# Designing a nanobody against LptC

The target is the LPS export ABC transporter periplasmic protein LptC.

Target sequence: MIYDRKKPPYWAFEKGIYLEKFDSLFHTEASIKADTAYYYNKKELWKLIGNVHIQNLKGEKFDTELLYWDQNKKRVYSDQRVRIEQPDQIIYAIGFESNEQLTKYRFFKTEGIFYVDEDSVTPSDTLKTDSIK

Starting nanobody, numbered sequentially along the chain: QVQLVEYGGGSVQAGGYLRLSCVASGSFFRVLAMGWYRQAPGKERELVASIDINGDTNYADSVKGRFTISRDNAKNTVYLQMNSLKPEDTAVYYCAALVLGYRIRMYWGQGTQVTVSS

Every structure and effect on binding described here comes from computation, not experiment.

## 1. Candidate F28W

Problem: Binder Phe28, in CDR1, rests against target Phe26. Does F28W send predicted binding up, down, or leave it flat?

Solution: Down, sharply. The candidate cannot be placed reliably on the target, so its contacts are unknown. Tryptophan may be too bulky beside this target loop. The starting design stays.

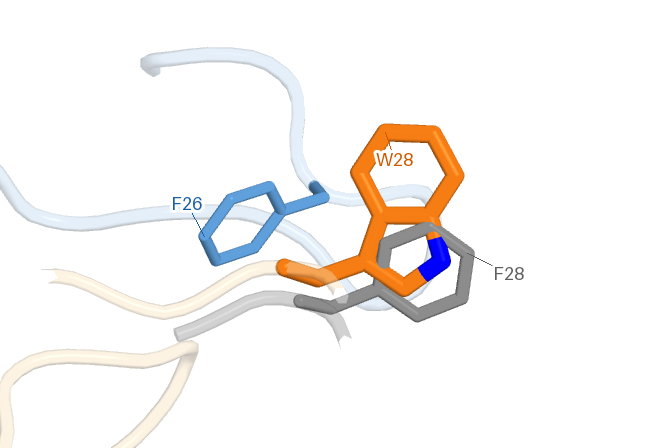
F28W beside target Phe26, with the old side chain gray, the new one orange and the target's residues blue. Dashes in these pictures mark polar contacts in a single prediction; only those that persist from model to model count as bonds in the text.

## 2. Candidate A96V

Problem: Binder Ala96, in CDR3, only grazes target Trp11. Is A96V predicted to outperform the starting design at binding?

Solution: Yes, it outperforms. Valine packs against target Trp11, and its extra methyl groups probably cover the ring better. Elsewhere, binder Glu44 gains a salt bridge to target Arg5. A96V is carried forward.

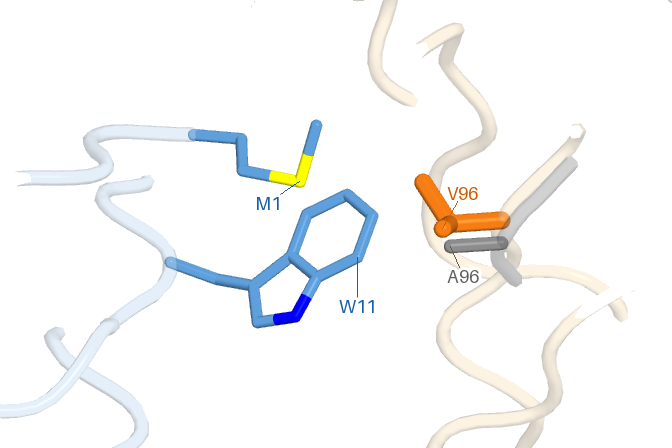
A96V with target Met1 and Trp11.

## 3. Candidate I104V, M106E

Problem: In CDR3, binder Ile104 packs against target Tyr39, Trp46 and Trp69, with backbone hydrogen bonds to Tyr39 and Gln71. Binder Met106 touches target Trp11 and Asn41. If I104V and M106E were the only differences from the best design so far, would predicted binding remain the same?

Solution: No, it would increase. Valine keeps the backbone bonds and trades packing against target Trp69 for Gln71. Glutamate hydrogen-bonds to target Trp11 and Asn41, whose NH groups plausibly suit a carboxylate. Both changes are kept, though neither can be credited alone.

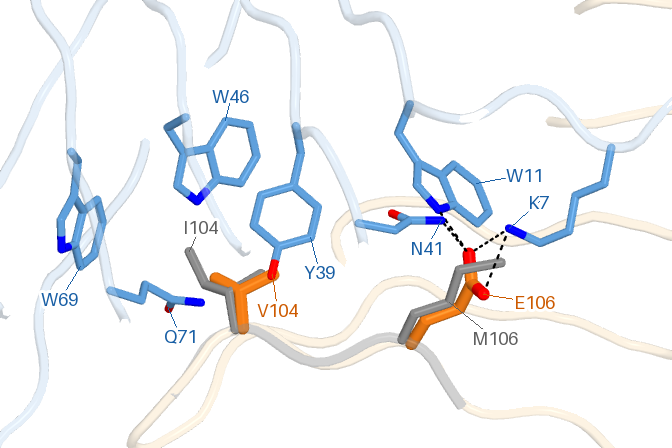
I104V and M106E among target Trp11, Tyr39, Asn41, Trp46, Trp69 and Gln71.

## 4. Candidate V31I

Problem: Binder Val31, in CDR1, has no lasting contact with the target. Is modelled binding enhanced by V31I?

Solution: No, it is diminished, so valine stays. Isoleucine makes no consistent contact either, and binder Val104 loses its packing against target Gln71. The contacts offer no clear explanation.

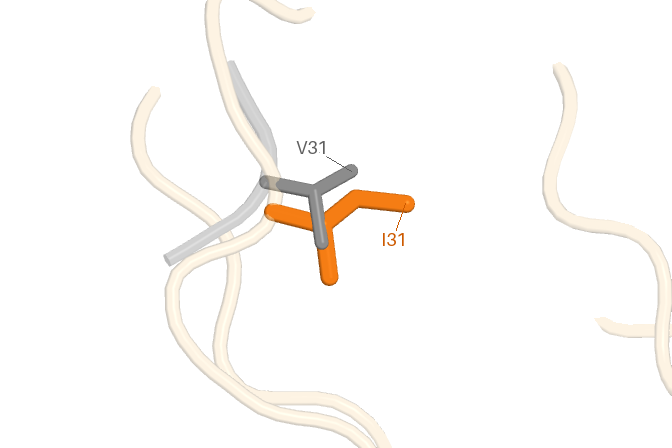
V31I, with no target residue near enough to draw.

## 5. Candidate G101V

Problem: Binder Gly101, in CDR3, brushes target Phe22 and Phe26. Is predicted binding impaired by G101V?

Solution: Yes, severely. Valine reaches target Phe26, but binder Arg30, Leu100 and Tyr102 lose contacts with target Glu20, Phe22 and Asp23, respectively. The loop probably needs the small size or backbone freedom of glycine, which is retained.

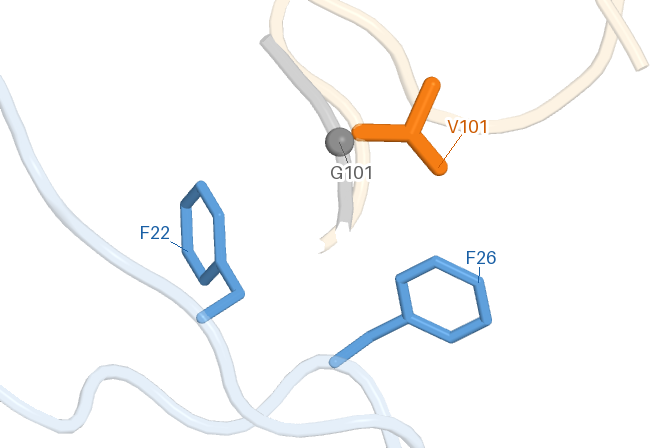
G101V near target Phe22 and Phe26.

## 6. Candidate F29I

Problem: Binder Phe29, in CDR1, makes only glancing contact with target Phe26. Is F29I deleterious to computed binding?

Solution: No, it is roughly neutral. Isoleucine packs against target Phe22 and Phe26, while binder Phe28 and Val104 lose their packing against target Phe26 and Gln71. Gains and losses may cancel. The change is not adopted.

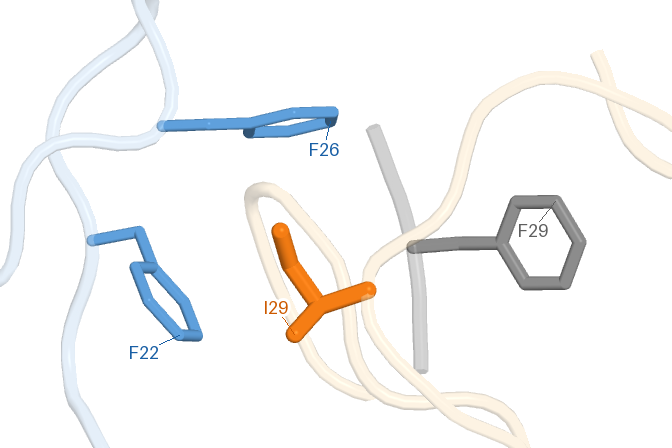
F29I beside target Phe22 and Phe26.

## 7. Candidate L32F, L98Q, Y102Q

Problem: Binder Leu32 (CDR1) contacts target Phe13, Leu19 and Trp46. In CDR3, binder Leu98 contacts target Trp11, Phe13, Tyr39 and Trp46, and binder Tyr102 meets target Asp23 and Ser24. Up, down, or flat: how do L32F, L98Q and Y102Q together affect predicted binding?

Solution: Far down, and no trustworthy arrangement of the complex emerges. Placing polar Gln98 among aromatic rings is a plausible cause, but the changes cannot be separated. None is kept.

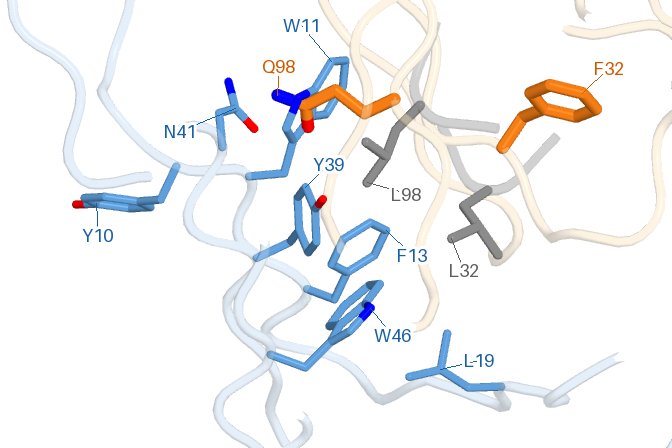
L98Q and L32F laid onto the earlier design's pose, with target Trp11, Phe13, Leu19, Tyr39 and Trp46.

## 8. Candidate D56N

Problem: Binder Asp56, in CDR2, lies against target Lys15 and forms a salt bridge with it. Is D56N expected to outperform the best design so far at binding?

Solution: No, they perform alike. Asparagine keeps the packing without the salt bridge, and binder Glu44 gains contact with target Lys6. The charge pair seems dispensable. The design stays as it is.

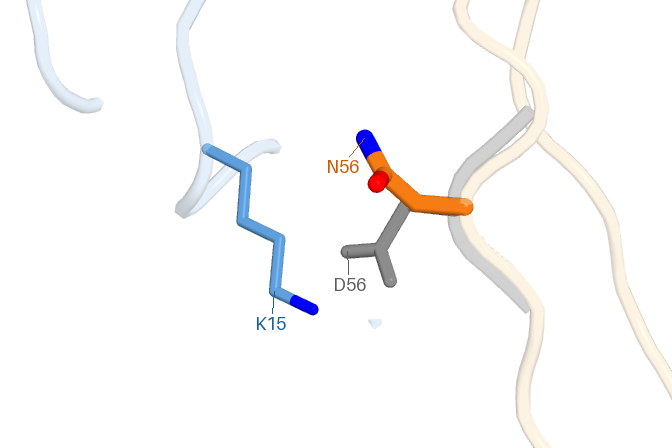
D56N next to target Lys15.

## 9. Candidate F29L

Problem: Binder Phe29 still only skims target Phe26. If F29L were the only difference from the best design so far, would computed binding remain the same?

Solution: No, it would decrease. Leucine meets target Phe22, and binder Glu106 gains packing against target Asn41, but the contacts lost with F29I disappear again. Unlike isoleucine, leucine does not take over the packing against target Phe26, which may explain the difference. Phenylalanine stays.

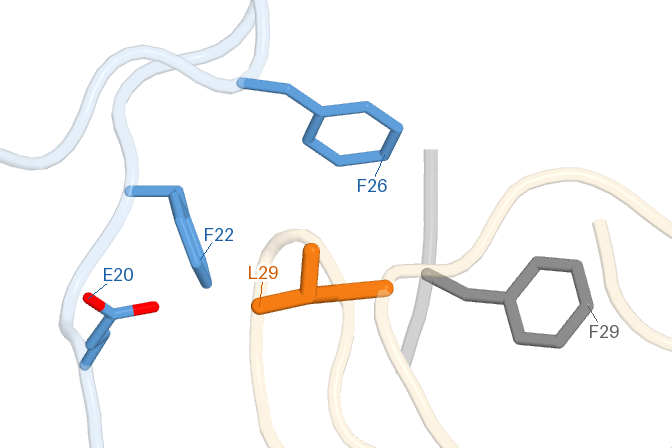
F29L with target Glu20, Phe22 and Phe26.

## 10. Candidate L32M, V104N

Problem: Binder Leu32 touches target Phe13, Leu19 and Trp46, while binder Val104 touches target Tyr39, Trp46 and Gln71. Is predicted binding enhanced by L32M with V104N?

Solution: No, it is greatly diminished. Methionine contacts target Phe13 and Ile17. Asparagine keeps the backbone bonds and adds a hydrogen bond to target Gln71, but no longer packs against Tyr39. Both positions leave target Trp46, suggesting that the new bond cannot repay lost hydrophobic contact. The pair is discarded.

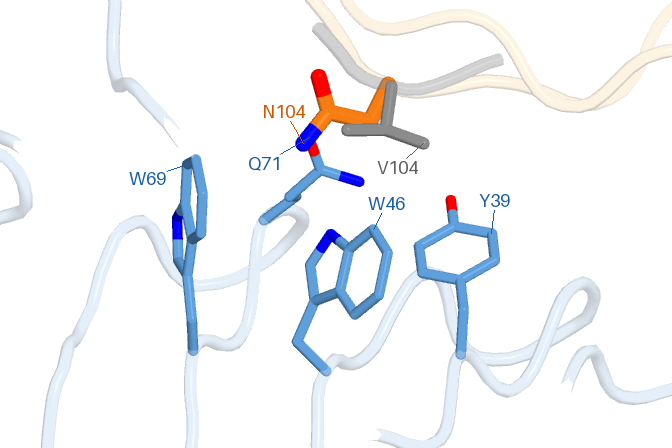
V104N among target Tyr39, Trp46, Trp69 and Gln71.

## 11. Candidate D56N, L100M, Y102T

Problem: Binder Asp56 pairs with target Lys15. In CDR3, binder Leu100 touches target Phe22, and binder Tyr102 touches target Asp23 and Ser24. Is modelled binding impaired by combining D56N, L100M and Y102T?

Solution: Not at all; it is enhanced. Methionine reaches target Leu19, Lys21, Phe22 and Trp69. Threonine touches target Asp23 and makes a backbone hydrogen bond to Lys21, while binder Gly101 bonds backbone to backbone with target Phe22.

Asparagine still touches target Lys15. Since D56N alone is neutral, the gain probably comes from the CDR3 pair, where a flexible side chain and a smaller neighbor may let the loop settle along the target strand. All three changes are carried forward.

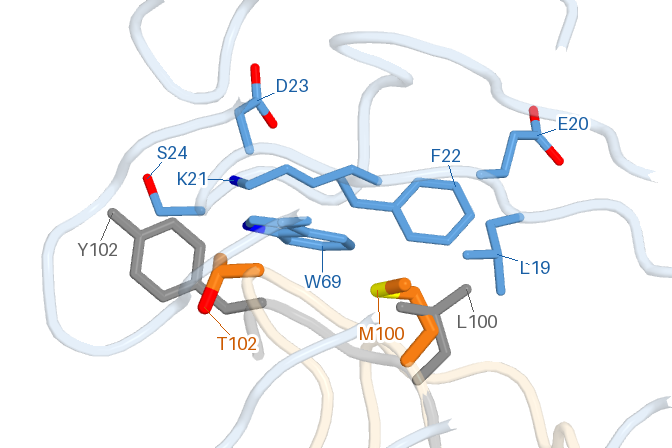
L100M and Y102T with target Leu19 through Ser24 and Trp69.

## 12. Candidate L98V, E106L

Problem: Binder Leu98 nestles among target Trp11, Phe13, Tyr39 and Trp46, and binder Glu106 hydrogen-bonds to target Trp11 and Asn41. Is L98V with E106L deleterious to predicted binding?

Solution: Yes, strongly. The shorter valine misses target Tyr39 and Trp46, and binder Leu106 offers only packing in place of hydrogen bonds. The binder shifts, and its Met100 leaves target Lys21 and Trp69. Either change could be responsible, and neither is kept.

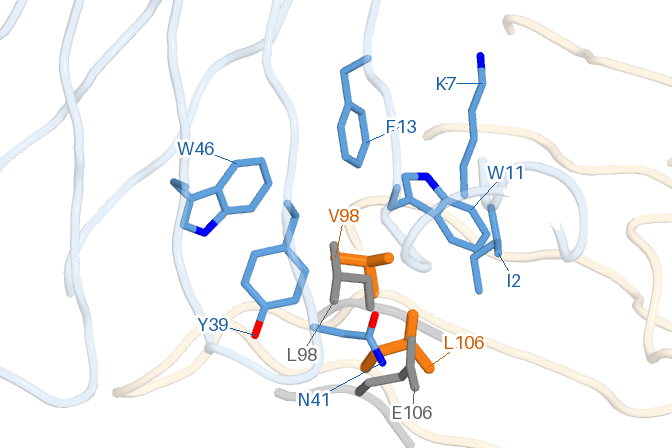
L98V and E106L with target Trp11, Phe13, Tyr39, Asn41 and Trp46.

## 13. Candidate R30Y, A97W

Problem: Binder Arg30 (CDR1) forms a salt bridge with target Glu20 and leans on Phe22. Binder Ala97 (CDR3) scarcely reaches target Trp11. With R30Y and A97W, is computed binding up, down, or flat?

Solution: Down, by a wide margin. Tyrosine touches target Tyr18 and Phe22 and bonds to the Tyr18 backbone, but cannot form the salt bridge. Tryptophan finds no stable partner, and binder Leu98 loses target Trp46. Lost charge pairing and added bulk may both contribute. Both changes are dropped.

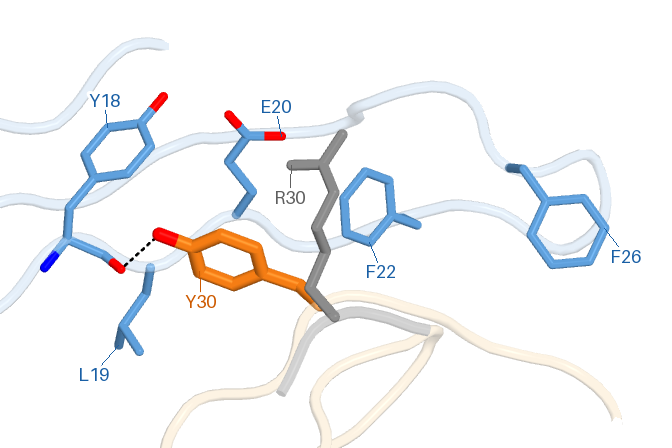
R30Y near target Tyr18, Glu20 and Phe22.

## 14. Candidate F29Y, L32F, R103F

Problem: Binder Phe29 grazes target Phe26, and binder Leu32 now contacts target Leu19 and Trp46. Binder Arg103 (CDR3) forms a salt bridge with target Glu44 and lies against Gln71. Are F29Y, L32F and R103F together predicted to outperform the best design so far at binding?

Solution: No, the candidate underperforms badly. Binder Tyr29 meets target Phe22, binder Phe32 keeps leucine's partners, and binder Phe103 merely brushes target Gln71. Binder Phe28 and Met100 also lose packing. The missing salt bridge is one likely cost, though it is not isolated here. Nothing is carried forward.

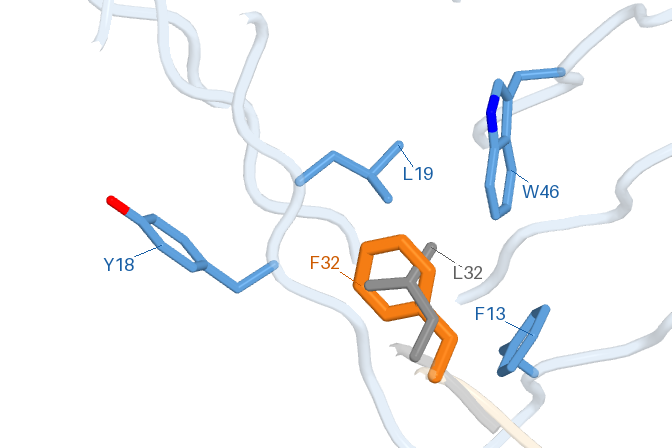
L32F among target Phe13, Tyr18, Leu19 and Trp46.

## 15. Candidate L32K, T102V

Problem: Binder Leu32 sits against target Leu19 and Trp46. Binder Thr102 has a backbone hydrogen bond to target Lys21 and touches Asp23. If L32K and T102V were the only differences from the best design so far, would predicted binding remain the same?

Solution: No, it would fall steeply. The binder moves, its lysine bonds to the backbone of target Tyr18, and its valine only skims target Lys21 and nearby residues. A charge probably suits the hydrophobic patch poorly, and losing threonine's hydroxyl may add to the cost. Both changes are set aside.

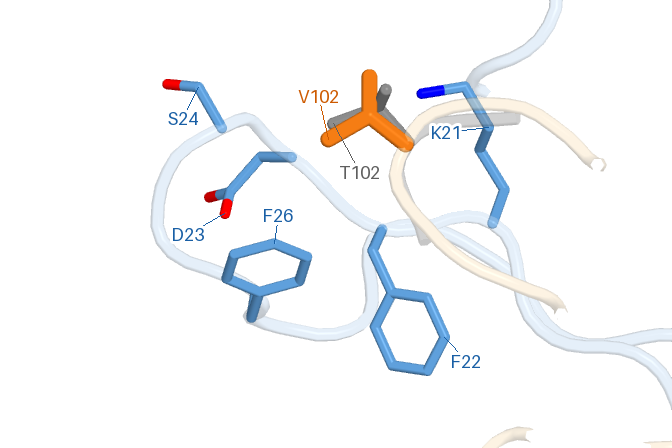
T102V beside target Lys21, Phe22, Asp23, Ser24 and Phe26.

## 16. Candidate V96A, M100Y

Problem: Binder Val96 contacts target Trp11, and binder Met100 contacts target Leu19, Lys21, Phe22 and Trp69. Is modelled binding enhanced by V96A with M100Y?

Solution: No, it is much diminished. Alanine still touches target Trp11, but reverses an earlier favorable change. Tyrosine packs against target Glu20 and Phe22 and bonds to the Glu20 backbone, while binder Gly101 loses its bond to target Phe22. A rigid ring may not fit where methionine bends. Neither change is kept.

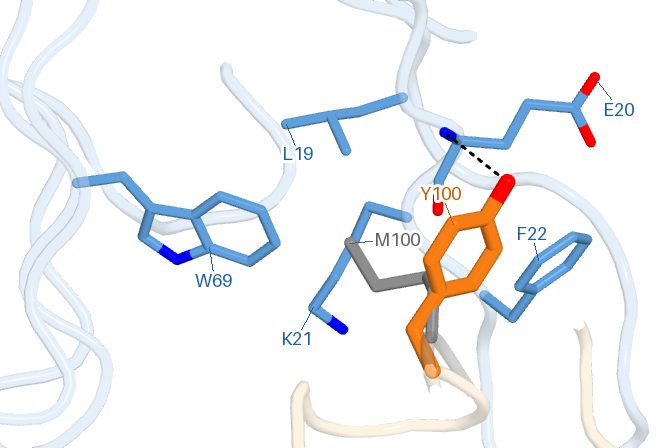
M100Y with target Leu19 through Phe22 and Trp69.

## 17. Candidate D52S, A97V, R103D

Problem: Binder Asp52 (CDR2) touches target Phe13, binder Ala97 grazes target Trp11, and binder Arg103 pairs with target Glu44 and touches Gln71. Is predicted binding impaired by D52S, A97V and R103D together?

Solution: Yes, heavily. Serine still meets target Phe13, and valine has no persistent contact. Binder Asp103 pairs with target Lys21 instead but lies near the like charge of target Glu100. Binder Met100, Gly101 and Thr102 all lose contacts. The charge reversal may unsettle CDR3, although the other changes could contribute. The candidate is discarded.

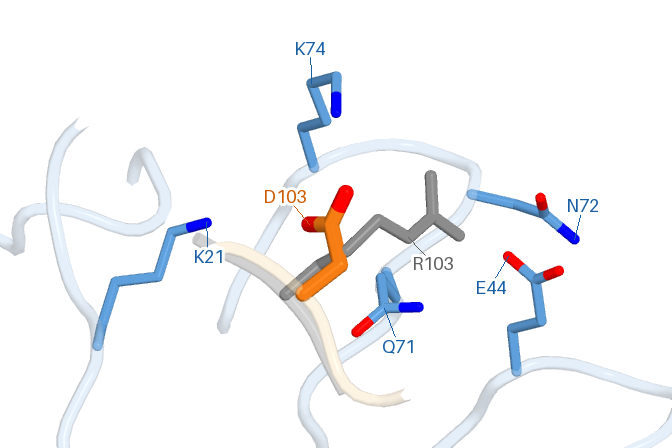
R103D among target Lys21, Glu44, Gln71, Asn72 and Lys74.

## What this target wants from a binder

The best design overall is candidate 11, carrying D56N, A96V, L100M, Y102T, I104V and M106E. It is predicted to bind far better than the start, with a confidently modelled interface.

Final sequence: QVQLVEYGGGSVQAGGYLRLSCVASGSFFRVLAMGWYRQAPGKERELVASIDINGNTNYADSVKGRFTISRDNAKNTVYLQMNSLKPEDTAVYYCVALVMGTRVREYWGQGTQVTVSS

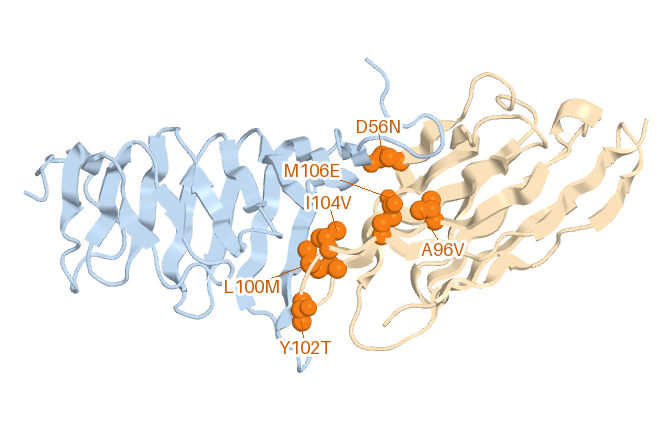
The whole final complex, with the target pale blue, the binder pale orange and side chains that differ from the start as orange spheres.

The predictions favor moderately sized hydrophobic side chains against the target's strand residues Trp11, Phe13, Leu19, Tyr39, Trp46 and Trp69. Binder Leu32, Ala33, Val96, Leu98 and Val104 supply them. Along target Leu19 to Asp23, they favor the binder's flexible Met100, Gly101 and small, polar Thr102, a combination that allows backbone hydrogen bonds.

Around this core, the favored binder sets positive Arg30 and Arg103 against target Glu20 and Glu44. Its Glu106 accepts hydrogen bonds from target Trp11 and Asn41, and its Phe28 covers target Phe26. Binder position 56 appears not to need a charge.

Single changes argue against tryptophan at binder position 28, leucine at 29, isoleucine at 31 and valine at 101. Combined changes suggest, less certainly, avoiding polar side chains at 32, 98 and 104, shortening Leu98, adding bulk at 97, placing a ring at 100, or removing either arginine. In these predictions, a new contact seldom makes up for disturbing established ones.